# Varying a minibinder against a bacterial FCP1 homology domain

The binder covered a helix on the target, the neighbouring β-strand and the loop between them, a surface of hydrophobic side chains flanked by charged ones. The target was a bacterial FCP1 homology domain-containing protein, and the binder was a 67-residue minibinder.

Target sequence: MSYQKFETVYLSPLGKTWIFDLDGTLVKHNGYKMDGKDSLLPGVAQFFKQISDNDFVLIITARAAEWKDNTVAFLIENGIRFNHIIFDAPHGERILINDRKNSGLSTAYAINTKRDEFLTTAFIIDDKL

Starting binder: STDSVSSADFERMRALADRAEEEMRGQRPDREAAYRTVRRLSRGTMPDDELRVVAAIVQRLLERAAQ

Folding the sequences together gives this model.
Amino acid sequence: MSYQKFETVYLSPLGKTWIFDLDGTLVKHNGYKMDGKDSLLPGVAQFFKQISDNDFVLIITARAAEWKDNTVAFLIENGIRFNHIIFDAPHGERILINDRKNSGLSTAYAINTKRDEFLTTAFIIDDKL
Amino acid sequence: STDSVSSADFERMRALADRAEEEMRGQRPDREAAYRTVRRLSRGTMPDDELRVVAAIVQRLLERAAQ
Repeated sequence: MSYQKFETVYLSPLGKTWIFDLDGTLVKHNGYKMDGKDSLLPGVAQFFKQISDNDFVLIITARAAEWKDNTVAFLIENGIRFNHIIFDAPHGERILINDRKNSGLSTAYAINTKRDEFLTTAFIIDDKL
Repeated sequence: STDSVSSADFERMRALADRAEEEMRGQRPDREAAYRTVRRLSRGTMPDDELRVVAAIVQRLLERAAQ
């Protein structure tokens, strides 16, 4: 079983764009269908409280748009702030492509978590980057 | 639009849901009743798509209280 190996990622102090999948990443995979309700994975609420208000949060989900009202209601009720959410995303891979900074700093990270186990990567701001 | 939610919109929607839940406390969870309550409390300041989301929040809060 494959999962992301980053334990620590060093970031610049510049505003970040956070991109999250929903099912299996933030909430129990397909809980809204299987359990009749969503539930947050452990650690998600704490992580979202630490996201800077200056950062942009995008959620991309394969959920059909008919689930939008219930999905957004759940997220708001549980304090999961986002700037934008996209429904009806295809089920295949999600691929992020950015250029690298002249300093050598990476500007694109792709982290594959284990389904239903929230991210364990530590993100550390390094003011020198 | 509920596809894009500013921090101010987030707080406004949560505050409205809390007000509506408080007024409806003890009532049977009912999405239509929740929608009518949130629409009334909003006094025309909130678009319908946001009202529907707030009503969904209220229904969930009432369901949880009834457990």

At the start, the binder's short N-terminal strand paired with the target's strand at Ile85, while its helices lay against the target's helix around Ala73 and Ile76. All structures were computed rather than measured, and each mutation's effect was judged from how a structure prediction model rated the interface. Each variant was made from the running best, initially the starting binder.

## 1. Threonine 2 to valine

The binder's Thr2 only grazed the target's Lys68, Val72, Phe82 and Ile85. With valine there, the prediction came out about level, and the mutation was not kept. Val2 rested against Lys68, apparently adding little.

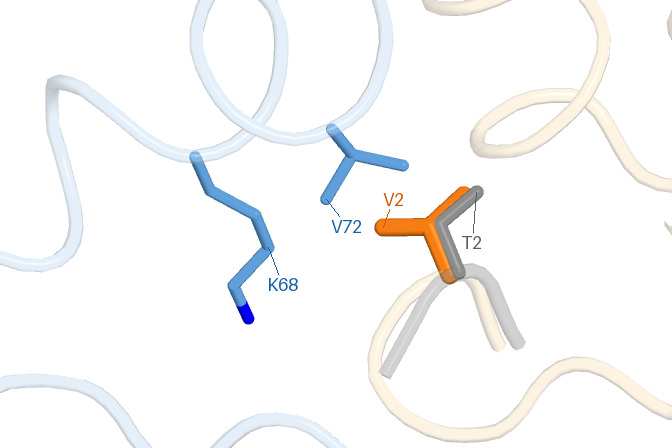
Threonine 2 (gray) to valine (orange), with the target's Lys68 and Val72 in blue. The close-ups each come from a single predicted structure, whose polar contacts are dashed; the text goes by what most predictions agree on, which may be fewer bonds.

## 2. Aspartate 3 to proline, phenylalanine 10 to aspartate, glutamate 11 to isoleucine, arginine 31 to tryptophan

The binder's Asp3 formed a salt bridge with target Lys68 and backbone hydrogen bonds to His84 and Ile85. Its Phe10 covered target Ile76 and the following loop, Glu11 had no lasting contact, and Arg31 hydrogen-bonded to target Asn70.

This variant was far less likely to bind, by the model, and was dropped. It could not be placed reliably on the target. Proline lacks a backbone NH and may have disrupted strand pairing, but no mutation could be blamed individually.

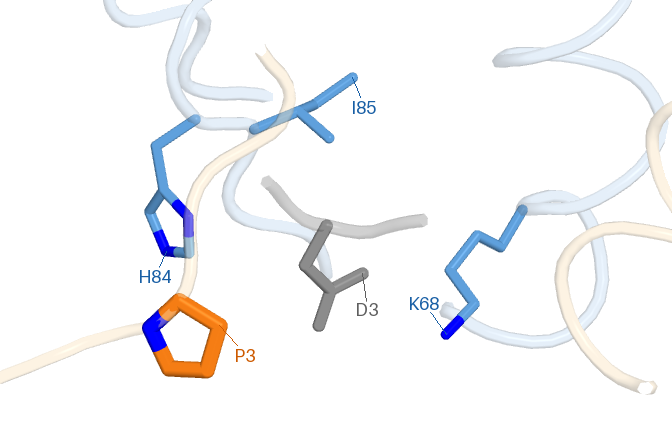
Aspartate 3 to proline, overlaid on the earlier pose beside target Lys68, His84 and Ile85.

## 3. Leucine 61 to arginine

Leu61, on the binder's third helix, scarcely reached the target's Glu77. Arginine came out far ahead in the prediction and joined the running best. It lay along Glu77 and formed a salt bridge, suggesting that a long, positive side chain suited this acidic spot.

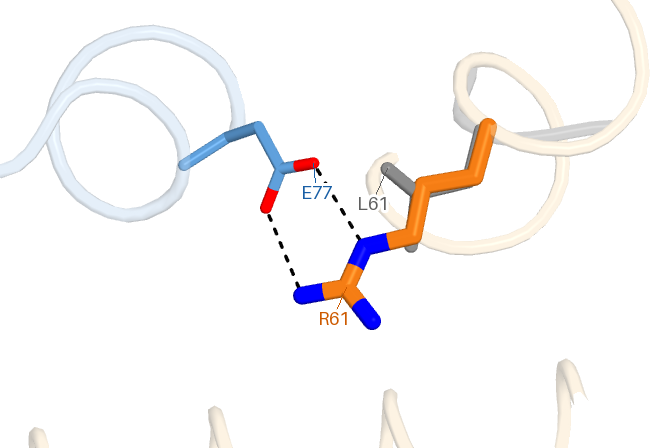
Leucine 61 to arginine, with the target's Glu77.

## 4. Arginine 60 to methionine

The binder's Arg60 had originally paired with target Glu77, but with Arg61 present it merely brushed target Phe74. The model found the methionine variant more likely to bind, and it became the running best. Met60 settled against the target's Ala73 and Phe74. The gain could have come from that packing or simply from removing a redundant positive charge.

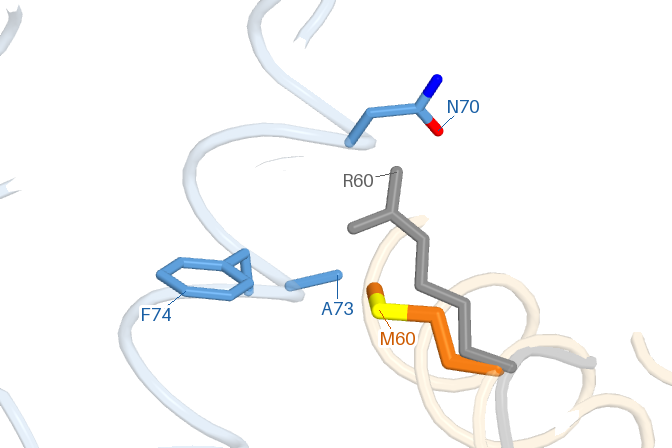
Arginine 60 to methionine, near target Asn70, Ala73 and Phe74.

## 5. Valine 53 to leucine

The binder's Val53 sat against Val72 and Ala73 on the target's helix. Leucine fell far behind in the prediction and was discarded. It touched target Asp69, Val72 and Ile76, while the binder's Arg52 lost its salt bridge to Asp69. The larger side chain probably disturbed a close fit between the helices.

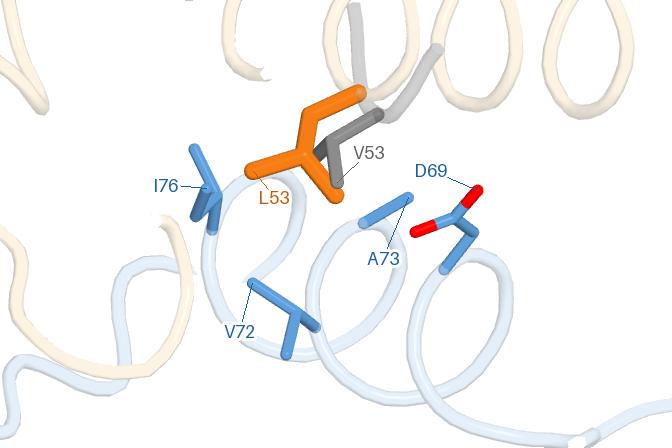
Valine 53 to leucine, among target Asp69, Val72, Ala73 and Ile76.

## 6. Arginine 14 to tyrosine

Arg14, on the binder's first helix, leaned on the target's Ile76. By the model, tyrosine made binding far less likely, so arginine stayed. Tyr14 still touched Ile76 and even added a hydrogen bond to its backbone, so the contacts did not explain the loss.

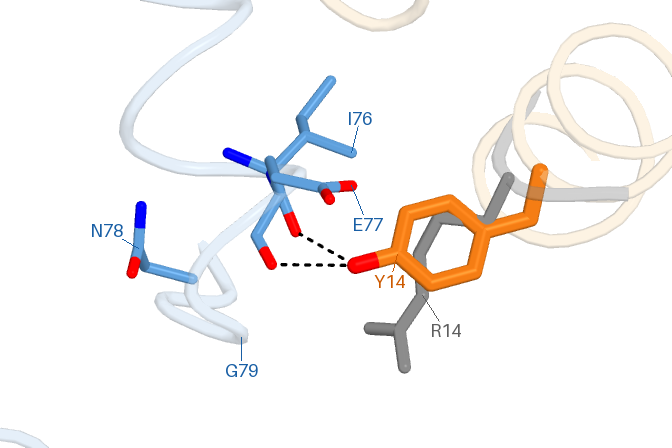
Arginine 14 to tyrosine, beside target Ile76 through Gly79.

## 7. Arginine 52 to tyrosine

The binder's Arg52 lay against the target's Asp69 in a salt bridge. The tyrosine variant came out behind in the prediction and was set aside. Its neutral ring hardly met Asp69, and the lost charge pairing was the likely cost.

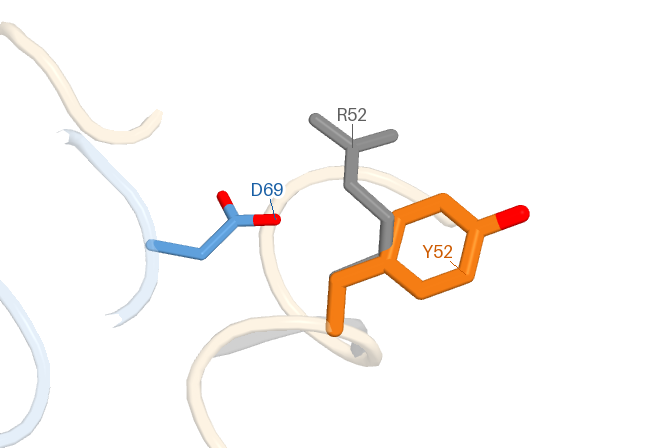
Arginine 52 to tyrosine, with the target's Asp69.

## 8. Threonine 2 to isoleucine, aspartate 3 to phenylalanine, phenylalanine 10 to alanine, arginine 64 to glutamate

In the binder's strand, Thr2 made only glancing contacts and Asp3 paired with target Lys68. In its helices, Phe10 touched target Ile76, Arg81 and Phe82, and Arg64 formed a salt bridge with target Glu77.

Together the mutations came out ahead in the prediction, and all four were carried forward. Ile2 met target Ile86, and Phe3 nestled against target Lys68, Val72 and Phe82 while keeping the backbone bond to Ile85. The binder's Ser1 gained a backbone bond to target Phe87, whereas Ala10 and Glu64 made little or no contact. Better packing and longer pairing along the strand plausibly outweighed those losses.

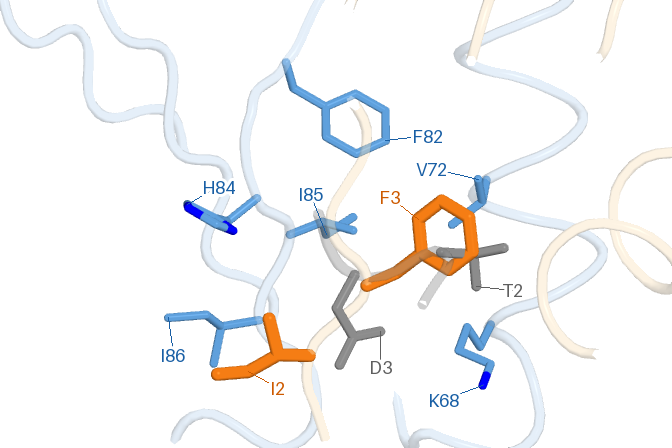
Aspartate 3 to phenylalanine and threonine 2 to isoleucine, near target Lys68, Val72, Phe82 and Ile86.

## 9. Methionine 13 to isoleucine

Met13, on the binder's first helix, rested on the target's Ile76. Isoleucine left the prediction essentially unchanged and was not adopted. It touched the same residue, so either hydrophobic side chain seemed adequate.

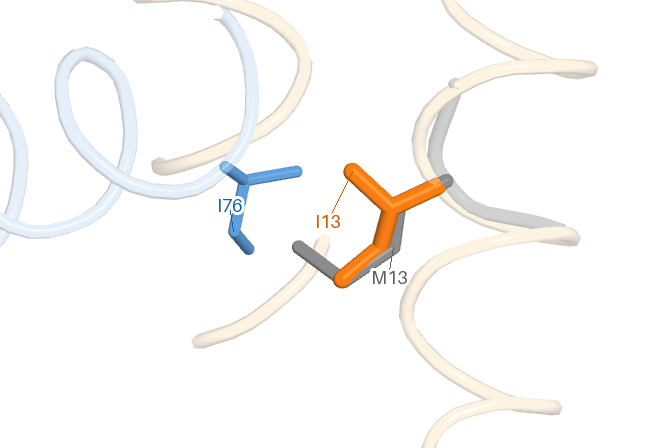
Methionine 13 to isoleucine, with the target's Ile76.

## 10. Isoleucine 2 to valine

The binder's Ile2 lay against the target's Ile86. The valine variant was about as likely to bind, by the model, and the running best stood. Val2 only skimmed target His84, Ile85 and Ile86, suggesting that packing here mattered little.

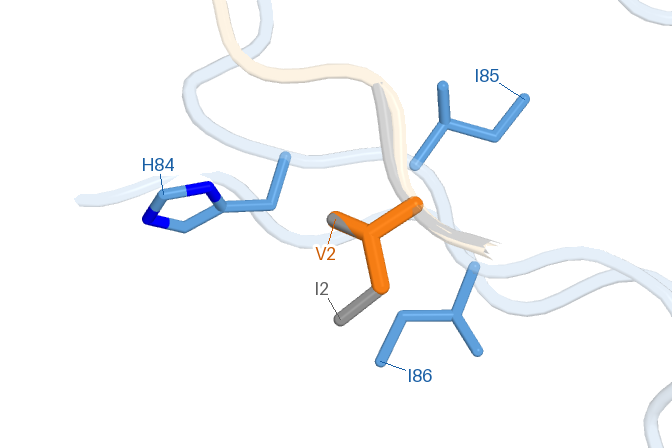
Isoleucine 2 to valine, alongside target His84, Ile85 and Ile86.

## 11. Methionine 60 to serine

The binder's Met60 now spanned target Asn70, Ala73 and Phe74. Serine finished roughly even in the prediction, and methionine remained. Ser60 made no steady contact, though the binder's Ala56 and Ile57 picked up target Asp69 and Glu77, respectively. The earlier gain at position 60 thus probably owed more to losing arginine than to methionine's packing.

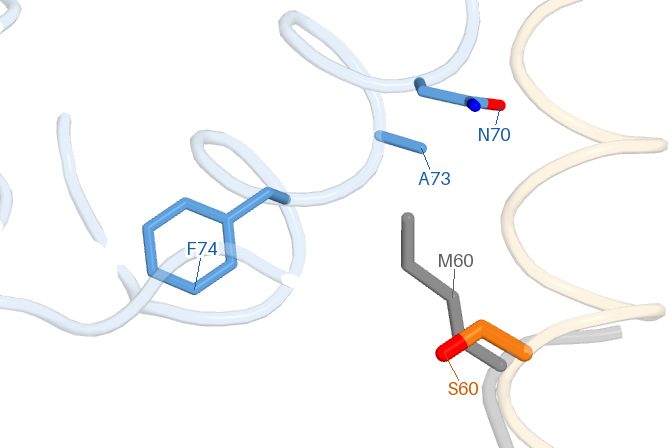
Methionine 60 to serine, near target Asn70, Ala73 and Phe74.

## 12. Isoleucine 2 to leucine, phenylalanine 3 to alanine, arginine 14 to tyrosine, isoleucine 57 to methionine

The binder's Ile2 touched target Ile86, and its Phe3 covered target Lys68, Val72 and Phe82. Its Arg14 and Ile57 both met target Ile76, with Ile57 also on Ala73.

The prediction put this variant far behind, and it was abandoned. Leu2 reached target Ile86 and Phe87, and Met57 touched Ala73 and Glu77. Ala3 made almost no contact, and the backbone bonds to target Asn83, Ile85 and Phe87 vanished as the binder's Ser7 paired with Phe82 instead. Losing the ring may have unseated the strand, although Tyr14 had already been costly alone.

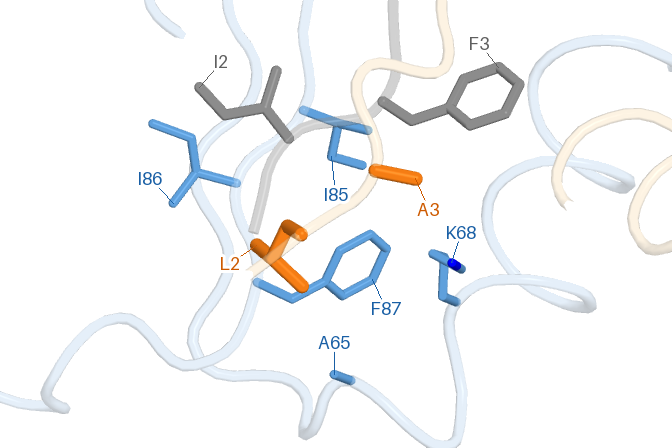
Phenylalanine 3 to alanine and isoleucine 2 to leucine, with the old binder overlaid on the new pose near target Lys68, Ile85, Ile86 and Phe87.

## 13. Isoleucine 2 to glutamine, serine 7 to valine, arginine 31 to lysine, arginine 52 to asparagine

In the running best, Ile2 contacted target Ile86, Ser7 grazed target Arg81, Arg31 hydrogen-bonded to target Asn70, and Arg52 paired with target Asp69.

Binding was less likely for this variant, by the model, and none of its mutations was kept. Gln2 hydrogen-bonded to target His84 and Val7 rested on Arg81, but Lys31 and Asn52 fell short of the arginines' partners. Losing the Asp69 salt bridge was a plausible cause, as in variant 7, though it was not isolated here.

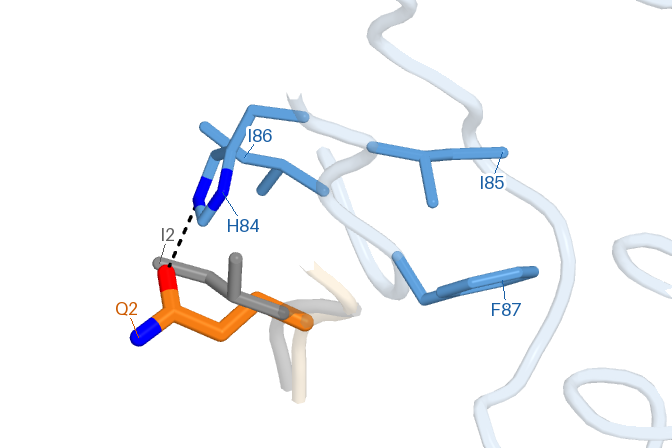
Isoleucine 2 to glutamine, beside target His84 through Phe87.

## 14. Phenylalanine 3 to isoleucine

The ring of the binder's Phe3 lay among target Lys68, Val72 and Phe82. Isoleucine came out far behind in the prediction, so phenylalanine stayed. Ile3 kept the backbone bond but packed against target Ile85 and Phe87 instead. Hydrophobicity alone seemed insufficient, since the shorter, branched side chain left the ring's site uncovered.

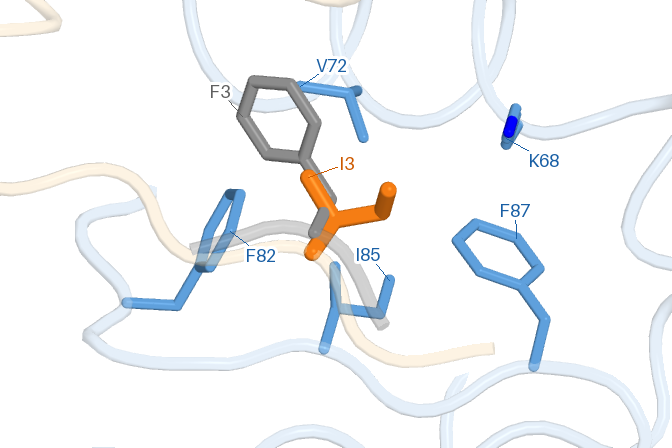
Phenylalanine 3 to isoleucine, among target Lys68, Val72, Phe82, Ile85 and Phe87.

## 15. Isoleucine 2 to histidine

The binder's Ile2, resting on target Ile86, was next exchanged for a polar ring. The prediction hardly moved, and the running best was retained. His2 touched both His84 and Ile86 on the target, apparently to no advantage.

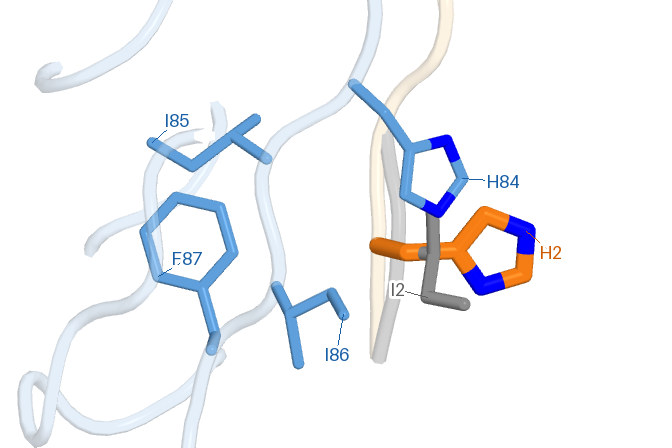
Isoleucine 2 to histidine, alongside target His84 through Phe87.

## 16. Isoleucine 2 to leucine

This mutation shifted the branch point of the binder side chain that touched target Ile86. By the model, the variant was about equally likely to bind, and isoleucine remained. Leu2 met target His84 and Ile86, again suggesting a tolerant position.

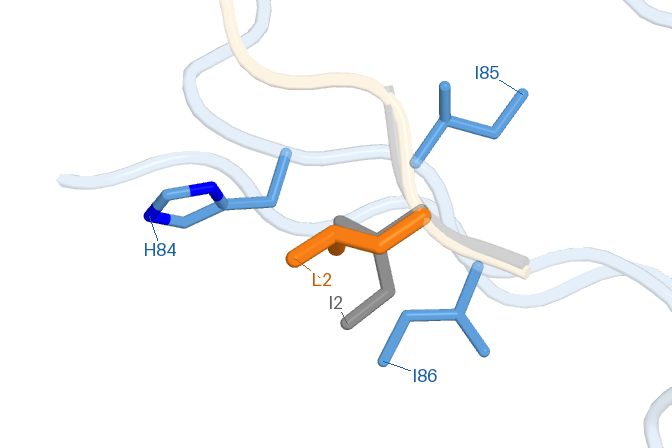
Isoleucine 2 to leucine, beside target His84, Ile85 and Ile86.

## The final design

Variant 8 was the overall best and came out far ahead of the start in the prediction, with a confidently modelled interface. Its new residues were Ile2, Phe3, Ala10, Met60, Arg61 and Glu64.

Final binder: SIFSVSSADAERMRALADRAEEEMRGQRPDREAAYRTVRRLSRGTMPDDELRVVAAIVQMRLEEAAQ

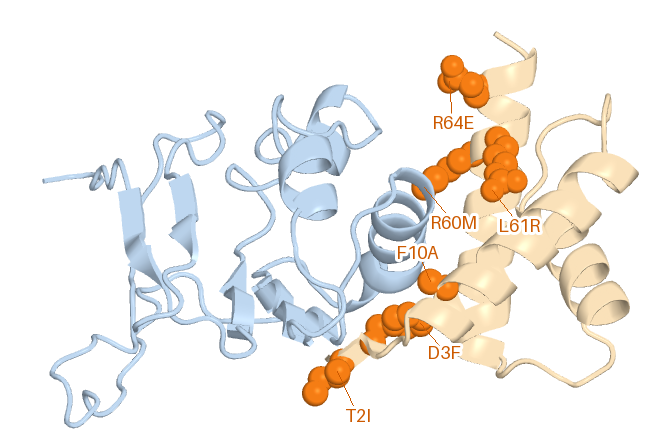
The final complex, with the target in pale blue, the binder in pale orange and side chains that differ from the start as orange spheres.

## What this target wants from a binder

The predictions favored a binder strand paired with the target's backbone from Asn83 to Phe87, with phenylalanine at position 3 against target Lys68, Val72 and Phe82. On the binder's third helix, they favored a compact valine at 53, beside Ile57 on the hydrophobic patch, and arginines at 52 and 61 to reach the target's Asp69 and Glu77.

Binder position 60 fared better uncharged once Arg61 was present. Position 13 accepted either hydrophobic residue tried, and position 2 tolerated varied side chains.

The predictions argued against enlarging Val53 to leucine, replacing the Phe3 ring with a smaller side chain, giving up the Arg52 salt bridge, or exchanging Arg14 for tyrosine.